# Designing a nanobody against a Microbacterium antitoxin-domain protein

A phenylalanine near the target's C terminus was the landmark of this site, its ring surrounded by framework and loop residues of the starting nanobody (VHH). The target was an antitoxin Xre/MbcA/ParS-like toxin-binding domain-containing protein from an unclassified Microbacterium. All structures and binding outcomes described here were computational predictions, and none was measured in an experiment.

Target sequence: MIAGEQEILRTADSRALVGRLIEVLGPTLVSTLAGSTDTHAAMTWATPDGPKPNMEALTRLRCAADAWRAISEVEGDDIARAWFIGGNSWLSEDAPVTAIREGRFTEVTTAVTACVEDTFSG

Starting nanobody: QVQLQESGGGLVQAGGSLRLSCAASGNSSSFSEMGWYRQAPGKEREFVAGIRKNGNANYADSVKGRFTISRDNAKNTVYLQMNSLKPEDTAVYYCAVRVRTLRFPDRKDIYWGQGTQVTVSS

A model of the two together, with the target as the first chain:
Amino acid sequence: MIAGEQEILRTADSRALVGRLIEVLGPTLVSTLAGSTDTHAAMTWATPDGPKPNMEALTRLRCAADAWRAISEVEGDDIARAWFIGGNSWLSEDAPVTAIREGRFTEVTTAVTACVEDTFSG
Amino acid sequence: QVQLQESGGGLVQAGGSLRLSCAASGNSSSFSEMGWYRQAPGKEREFVAGIRKNGNANYADSVKGRFTISRDNAKNTVYLQMNSLKPEDTAVYYCAVRVRTLRFPDRKDIYWGQGTQVTVSS
Repeated sequence: MIAGEQEILRTADSRALVGRLIEVLGPTLVSTLAGSTDTHAAMTWATPDGPKPNMEALTRLRCAADAWRAISEVEGDDIARAWFIGGNSWLSEDAPVTAIREGRFTEVTTAVTACVEDTFSG
Repeated sequence: QVQLQESGGGLVQAGGSLRLSCAASGNSSSFSEMGWYRQAPGKEREFVAGIRKNGNANYADSVKGRFTISRDNAKNTVYLQMNSLKPEDTAVYYCAVRVRTLRFPDRKDIYWGQGTQVTVSS
């Protein structure tokens, strides 16, 4: 079982997931990652008794959470956050945020793996 | 620019120990993986040990159990404790540091030390 999948399961509550992502990525980036055209969507989803993200948005946010955790563990928070907005050669020079909005999750997973497995030994 | 200050090499009898140090400095830099390579006369440079920012370490098979890599993230310094040294460990040892920046978090810039001689006599 992949470690990122275990963390997603531990953060099953969509409100808790959104809140955690807001803490590490900020609400504007979280709303954008989810595919929303409303930059306030993340804050709305984090509000008690508020609406929940739809399944597509939630799938995007789980992909982002997996990427965040994997990269921040080995590179730290600042590099992991910057990773989402910089052009990436594994994504045809698109930013990971763009690829996630477009549902390109396999490509994003490959880009994350390339980042975290880029070690001197390997 | 990134600067690397290596120290700790020298001459030692087989079975002895040495400790190498490499301090990295530079503005606006994230020192990602730090490690050591070595090059014996007439041979290609080879990986010895690497350590990630989170402390995960990897070693070449030829040094496992005898060498221990560590780092002090506050000082951006990597250390190599070399025990039970053998004549085949004789080489120039090079510090290697992977650097990432917030602007280009996907860059694979590796900076190299000038090298320090380790000589293990029979």

Numbering runs sequentially along each chain and follows no antibody scheme. The phenylalanine, F120, lay in the target's tail beside D118 and T119, and met binder residues E33, Y37, F47, A96, R98 and I110. A mostly helical stretch of the target offered acidic E75 and nonpolar I79, A82 and W83. Each candidate was made from the incumbent, the best design so far, and compared with it.

## Candidate 1: K53G and L102I

K53G in CDR2 with L102I in CDR3 was disfavored by the calculation. Glycine gave up the lysine's hydrogen bond to the backbone of target E75. Leucine had lain against target D78, I79 and A82, whereas isoleucine reached only A82. Either loss could have mattered, and the starting design remained the incumbent.

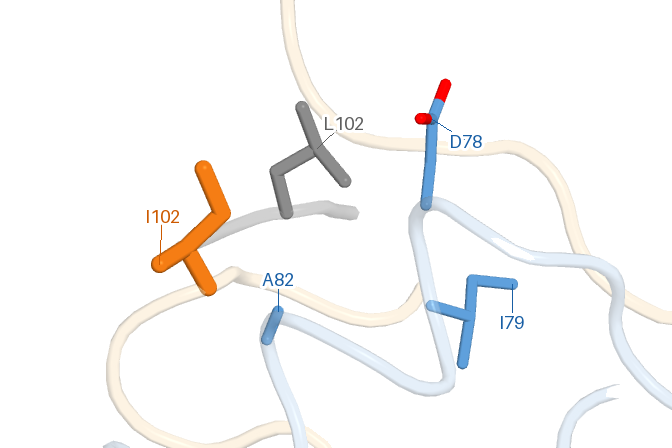
L102I beside target D78, I79 and A82, with the old side chain gray, the new one orange and target residues blue. The close-ups each come from a single predicted structure, whose polar contacts are dashed; some don't hold up in repeat predictions, and the text doesn't count them.

## Candidate 2: K53G and D106F

Pairing K53G with D106F in CDR3 reduced predicted binding. The aspartate had only grazed the target, and phenylalanine settled against its I79, W83 and C115. However, the bond to the target's E75 backbone vanished again, and binder S30 and L102 left I79. The added hydrophobic contact apparently did not cover these losses.

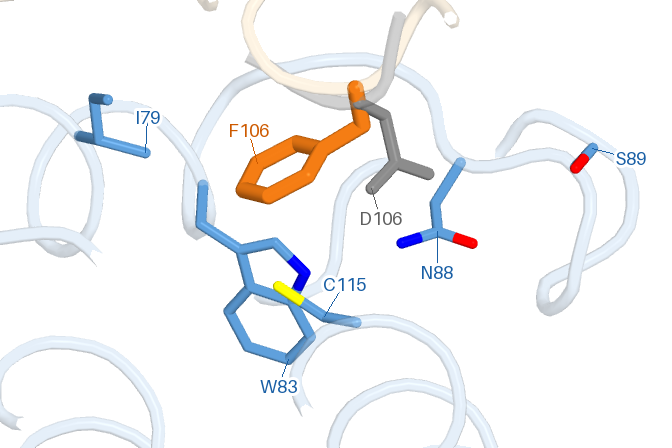
D106F with target I79, W83, N88, S89 and C115.

## Candidate 3: R98L and L102I

With the CDR3 mutations R98L and L102I, predicted binding was essentially unchanged, and neither was kept. Binder R98 had formed a salt bridge and a backbone hydrogen bond with target D118. Leucine lost both but packed against target T119 and F120, while I102 this time preserved the contacts of L102. New hydrogen bonds from binder R100 and D106 to the target backbone may have compensated.

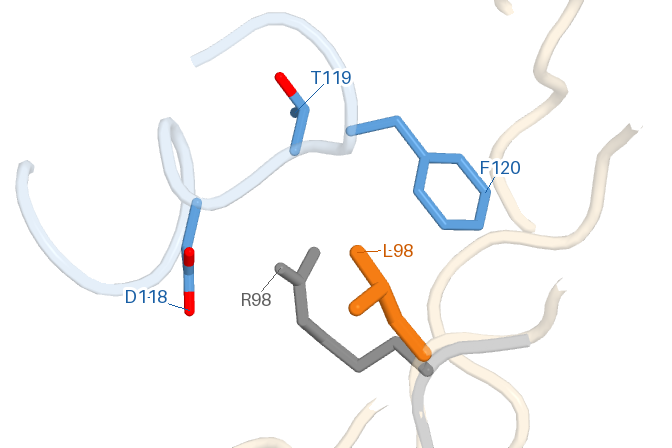
R98L with target D118, T119 and F120.

## Candidate 4: R52H, A96M and I110Y

The modelled interface deteriorated with R52H in CDR2 and A96M and I110Y in CDR3. The shorter histidine still met target V74 but no longer reached T119 or the V116 backbone. Methionine maintained contact with target F120, while tyrosine lost it. Crowding around that ring was possible, although no mutation was tested alone.

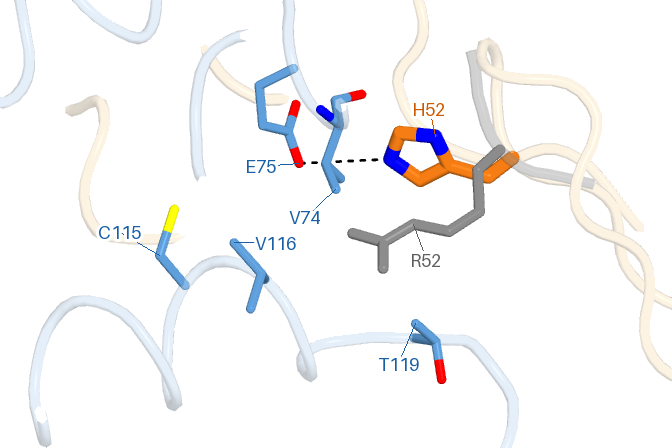
R52H with target V74, V116 and T119.

## Candidate 5: S30D, N58Y and D106G

S30D, N58Y and D106G, one in each CDR, were together computed to be unfavorable. Binder D30 stayed against target I79, and G106 lost only a glancing contact. Y58 gained packing along target T119 to S121 and a hydrogen bond to the F120 backbone. The contacts did not readily explain the result.

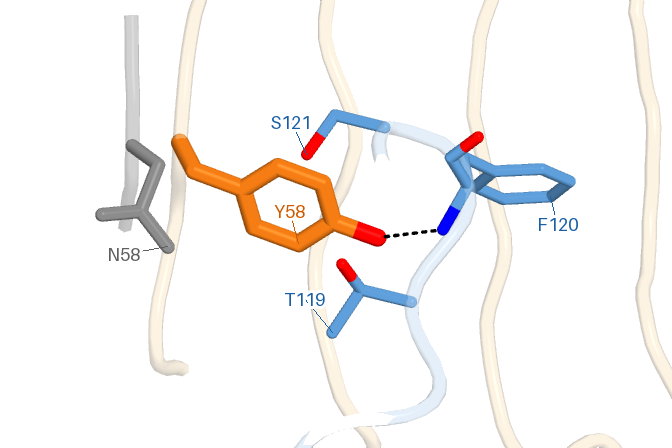
N58Y with target T119, F120 and S121.

## Candidate 6: E33Y and R98M

E33Y in CDR1 with R98M was strongly disfavored by the calculation, which found no reliable bound arrangement. Both original residues had held the target's tail, E33 through packing on T119 and F120 and a hydrogen bond to the F120 backbone. Since candidate 3 had tolerated the loss of R98, suspicion fell more on E33Y, though methionine need not behave like leucine.

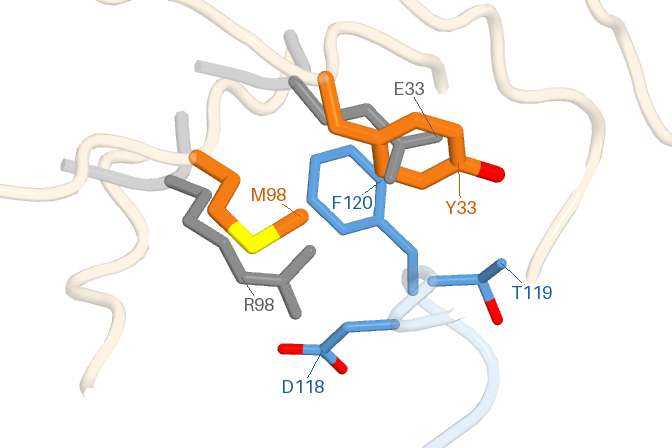
E33Y and R98M with target D118, T119 and F120.

## Candidate 7: E33S, L102I and D106F

Predicted binding was greatly reduced by E33S, L102I and D106F, and the nanobody could not be placed with certainty. L102I and D106F had each appeared earlier in candidates that still docked. With both a large and a small replacement of binder E33 accompanying this failure, the glutamate looked like an anchor for the target's tail.

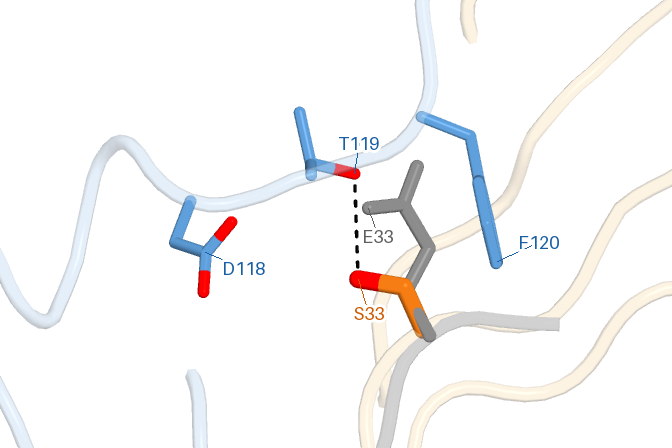
E33S with target D118, T119 and F120.

## Candidate 8: S32G, G35P and R100Q

S32G and G35P in CDR1, with R100Q in CDR3, were computed to be highly unfavorable, leaving no trustworthy complex to inspect. Binder S32 had hydrogen-bonded to target E75, and R100 had formed a salt bridge with it. Removing those partners was one plausible cause. Another was proline, which lacks a backbone NH and can distort a strand.

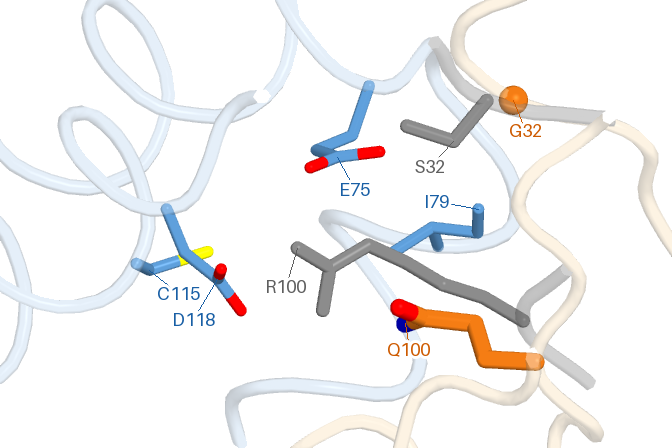
S32G and R100Q with target E75, I79, C115 and D118.

## Candidate 9: T101L and L102N

The modelled interface improved with T101L and L102N in CDR3, and this candidate replaced the starting design as incumbent. Threonine had merely brushed target I79, whereas L101 rested on A82. N102 gave up the old leucine's packing on target D78, I79 and A82. Elsewhere, binder S29 met target D78, and R100 bonded to the target's D118 backbone. The benefit may have come from the loops resettling.

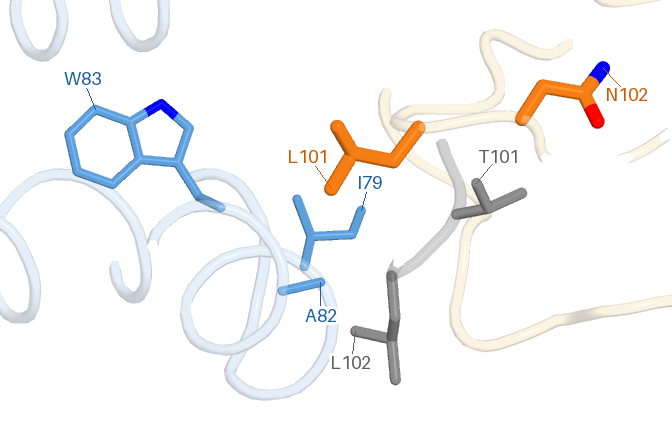
T101L and L102N near target I79, A82 and W83, with the old binder overlaid on the new pose.

## Candidate 10: K53R and L101T

K53R and the reversion L101T were favored by the calculation, and both were carried forward. In the incumbent, binder K53 had only skimmed the target, but arginine packed against its E75. T101 made no lasting contact, while binder R103 gained a salt bridge to target E93. Leucine at 101 thus appeared dispensable, at least alongside R53, and only N102 survived from candidate 9.

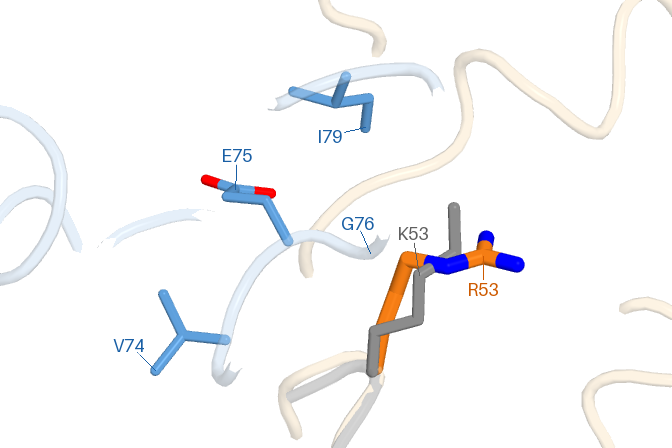
K53R with target V74, E75, G76 and I79.

## Candidate 11: R52F, R53S and R100V

R52F, R53S and R100V left predicted binding about the same, so the incumbent stayed. The salt bridges from binder R52 and R100 disappeared. In exchange, F52 lay against target V74, E75 and T119, S53 bonded to the E75 backbone, and V100 retained I79. Binder R103 and F104 also engaged target G87. Packing and backbone bonds seemed able to stand in for charge pairs.

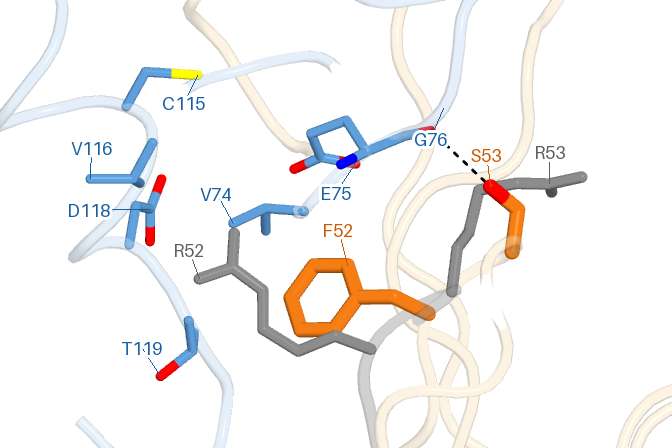
R52F and R53S with target V74, E75, V116 and T119.

## Candidate 12: A57T, N58K and D106H

Predicted binding was improved by A57T and N58K in CDR2 together with D106H, giving a new incumbent with a shifted pose. Binder D106 had lacked a stable contact. Histidine hydrogen-bonded to the backbone of target W83, I85 and G86 and to the W83 and N88 side chains, and packed against W83, N88 and P96. Its compact ring can both donate and accept hydrogen bonds, which probably suited this partly polar pocket.

K58 reached the backbone of target F120, where asparagine had only grazed S121, and T57 stayed clear of the target. Histidine made the richest new contacts, but its contribution was not isolated.

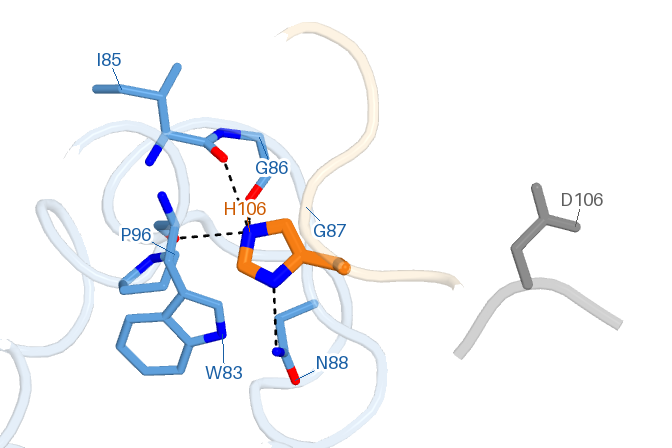
D106H near target W83, I85, G86, N88 and P96, with the old binder overlaid on the new pose.

## Candidate 13: R53L and H106Y

With R53L and H106Y, the modelled interface deteriorated sharply. Tyrosine still bonded to the backbone of target W83 and G86, but lost the histidine's other hydrogen bonds and its contact with P96. Leucine packed against target V74 and E75 while removing a positive charge beside that glutamate. Both sites remained occupied, so a poorer polar match was a likely explanation.

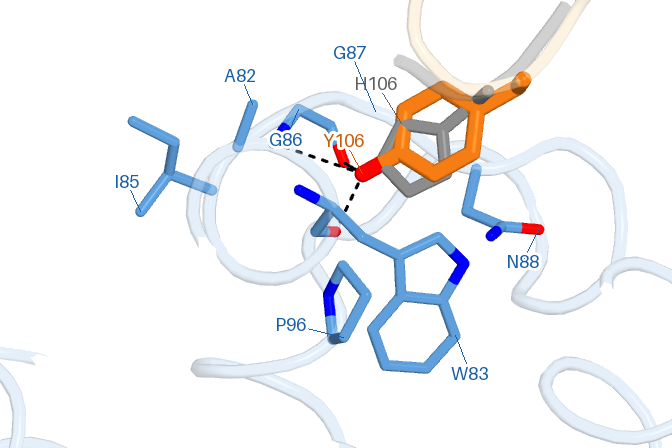
H106Y with target W83, I85, G86, G87, N88 and P96.

## Candidate 14: G50N, R100F and N102S

The calculation heavily disfavored G50N in CDR2 combined with R100F and N102S. Phenylalanine met target I79 and A82 but could not replace the arginine's salt bridges to E75 and D118. N50 pressed against target F120, binder K58 lost its bond there, and S102 made no persistent contact. Because candidate 11 had tolerated valine at 100, charge loss alone was an incomplete explanation. Added bulk or the shifted pose may have mattered.

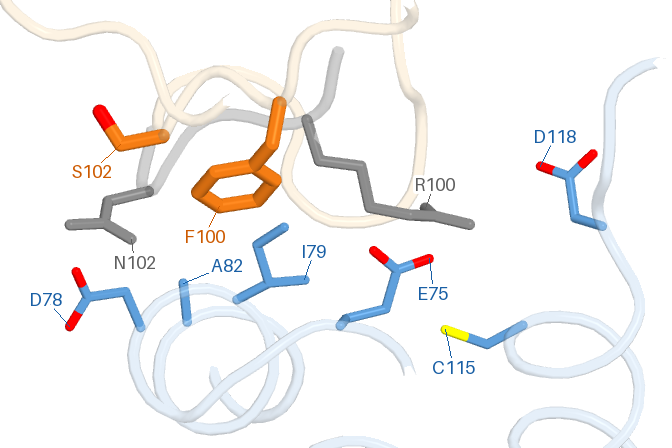
R100F and N102S with target E75, D78, I79, A82 and D118.

## Candidate 15: R52K and P105S

R52K with P105S in CDR3 reduced predicted binding by a wide margin. Lysine reproduced the arginine's contacts with target V74 and the V116 backbone. Serine lost the proline's packing on target A82 and W83, and neighboring H106 lost its bond to the W83 backbone. Binder R100 also lost its salt bridge to target D118. The rigid proline may have organized CDR3, although R52K could not be ruled out.

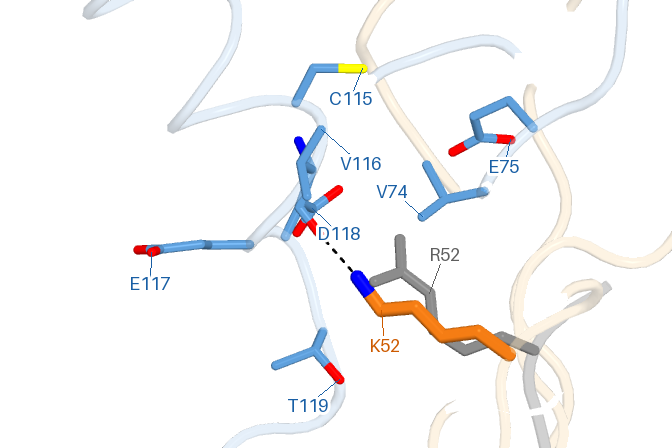
R52K with target V74, E75, V116 and T119.

## The final design

Candidate 12 was the best overall, with predicted binding greatly improved over the start. It carried K53R, A57T, N58K, L102N and D106H.

Final sequence: QVQLQESGGGLVQAGGSLRLSCAASGNSSSFSEMGWYRQAPGKEREFVAGIRRNGNTKYADSVKGRFTISRDNAKNTVYLQMNSLKPEDTAVYYCAVRVRTNRFPHRKDIYWGQGTQVTVSS

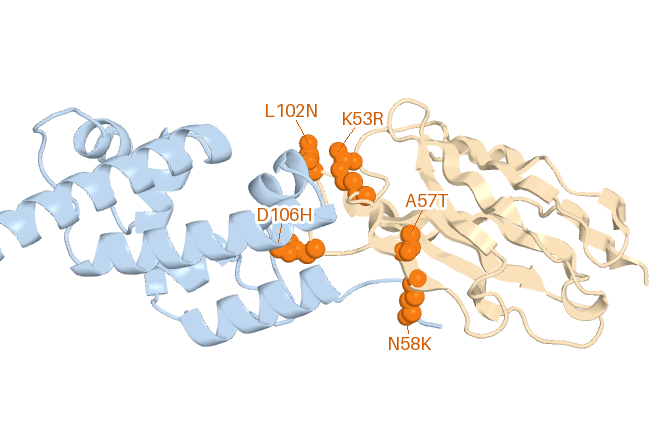
The final complex, with the target pale blue, the binder pale orange and side chains that differ from the start as orange spheres.

## What the predictions favored

At the target's tail, the predictions favored enclosing F120 with binder Y37, F47, A96 and R98, while E33 and K58 bonded to its backbone. Glutamate at 33 appeared especially worth keeping, whereas leucine at 98 was tolerated in one combination.

Around target V74 and E75, the favored design used polar and basic side chains: binder S32, R52, R53, N54, R100 and K108. Some arginines could be exchanged without predicted cost when other contacts formed. At target W83 and the following loop, the preferred pair was binder proline at 105 for packing and histidine at 106 for hydrogen bonding. Position 102 needed no hydrophobic contact.

The binder changes to avoid, all judged in combinations, were replacing E33 or P105, placing glycine or leucine at 53 or proline at 35, enlarging residues 50, 96 and 110 around the target's phenylalanine, and putting large aromatic rings at 100 or 106.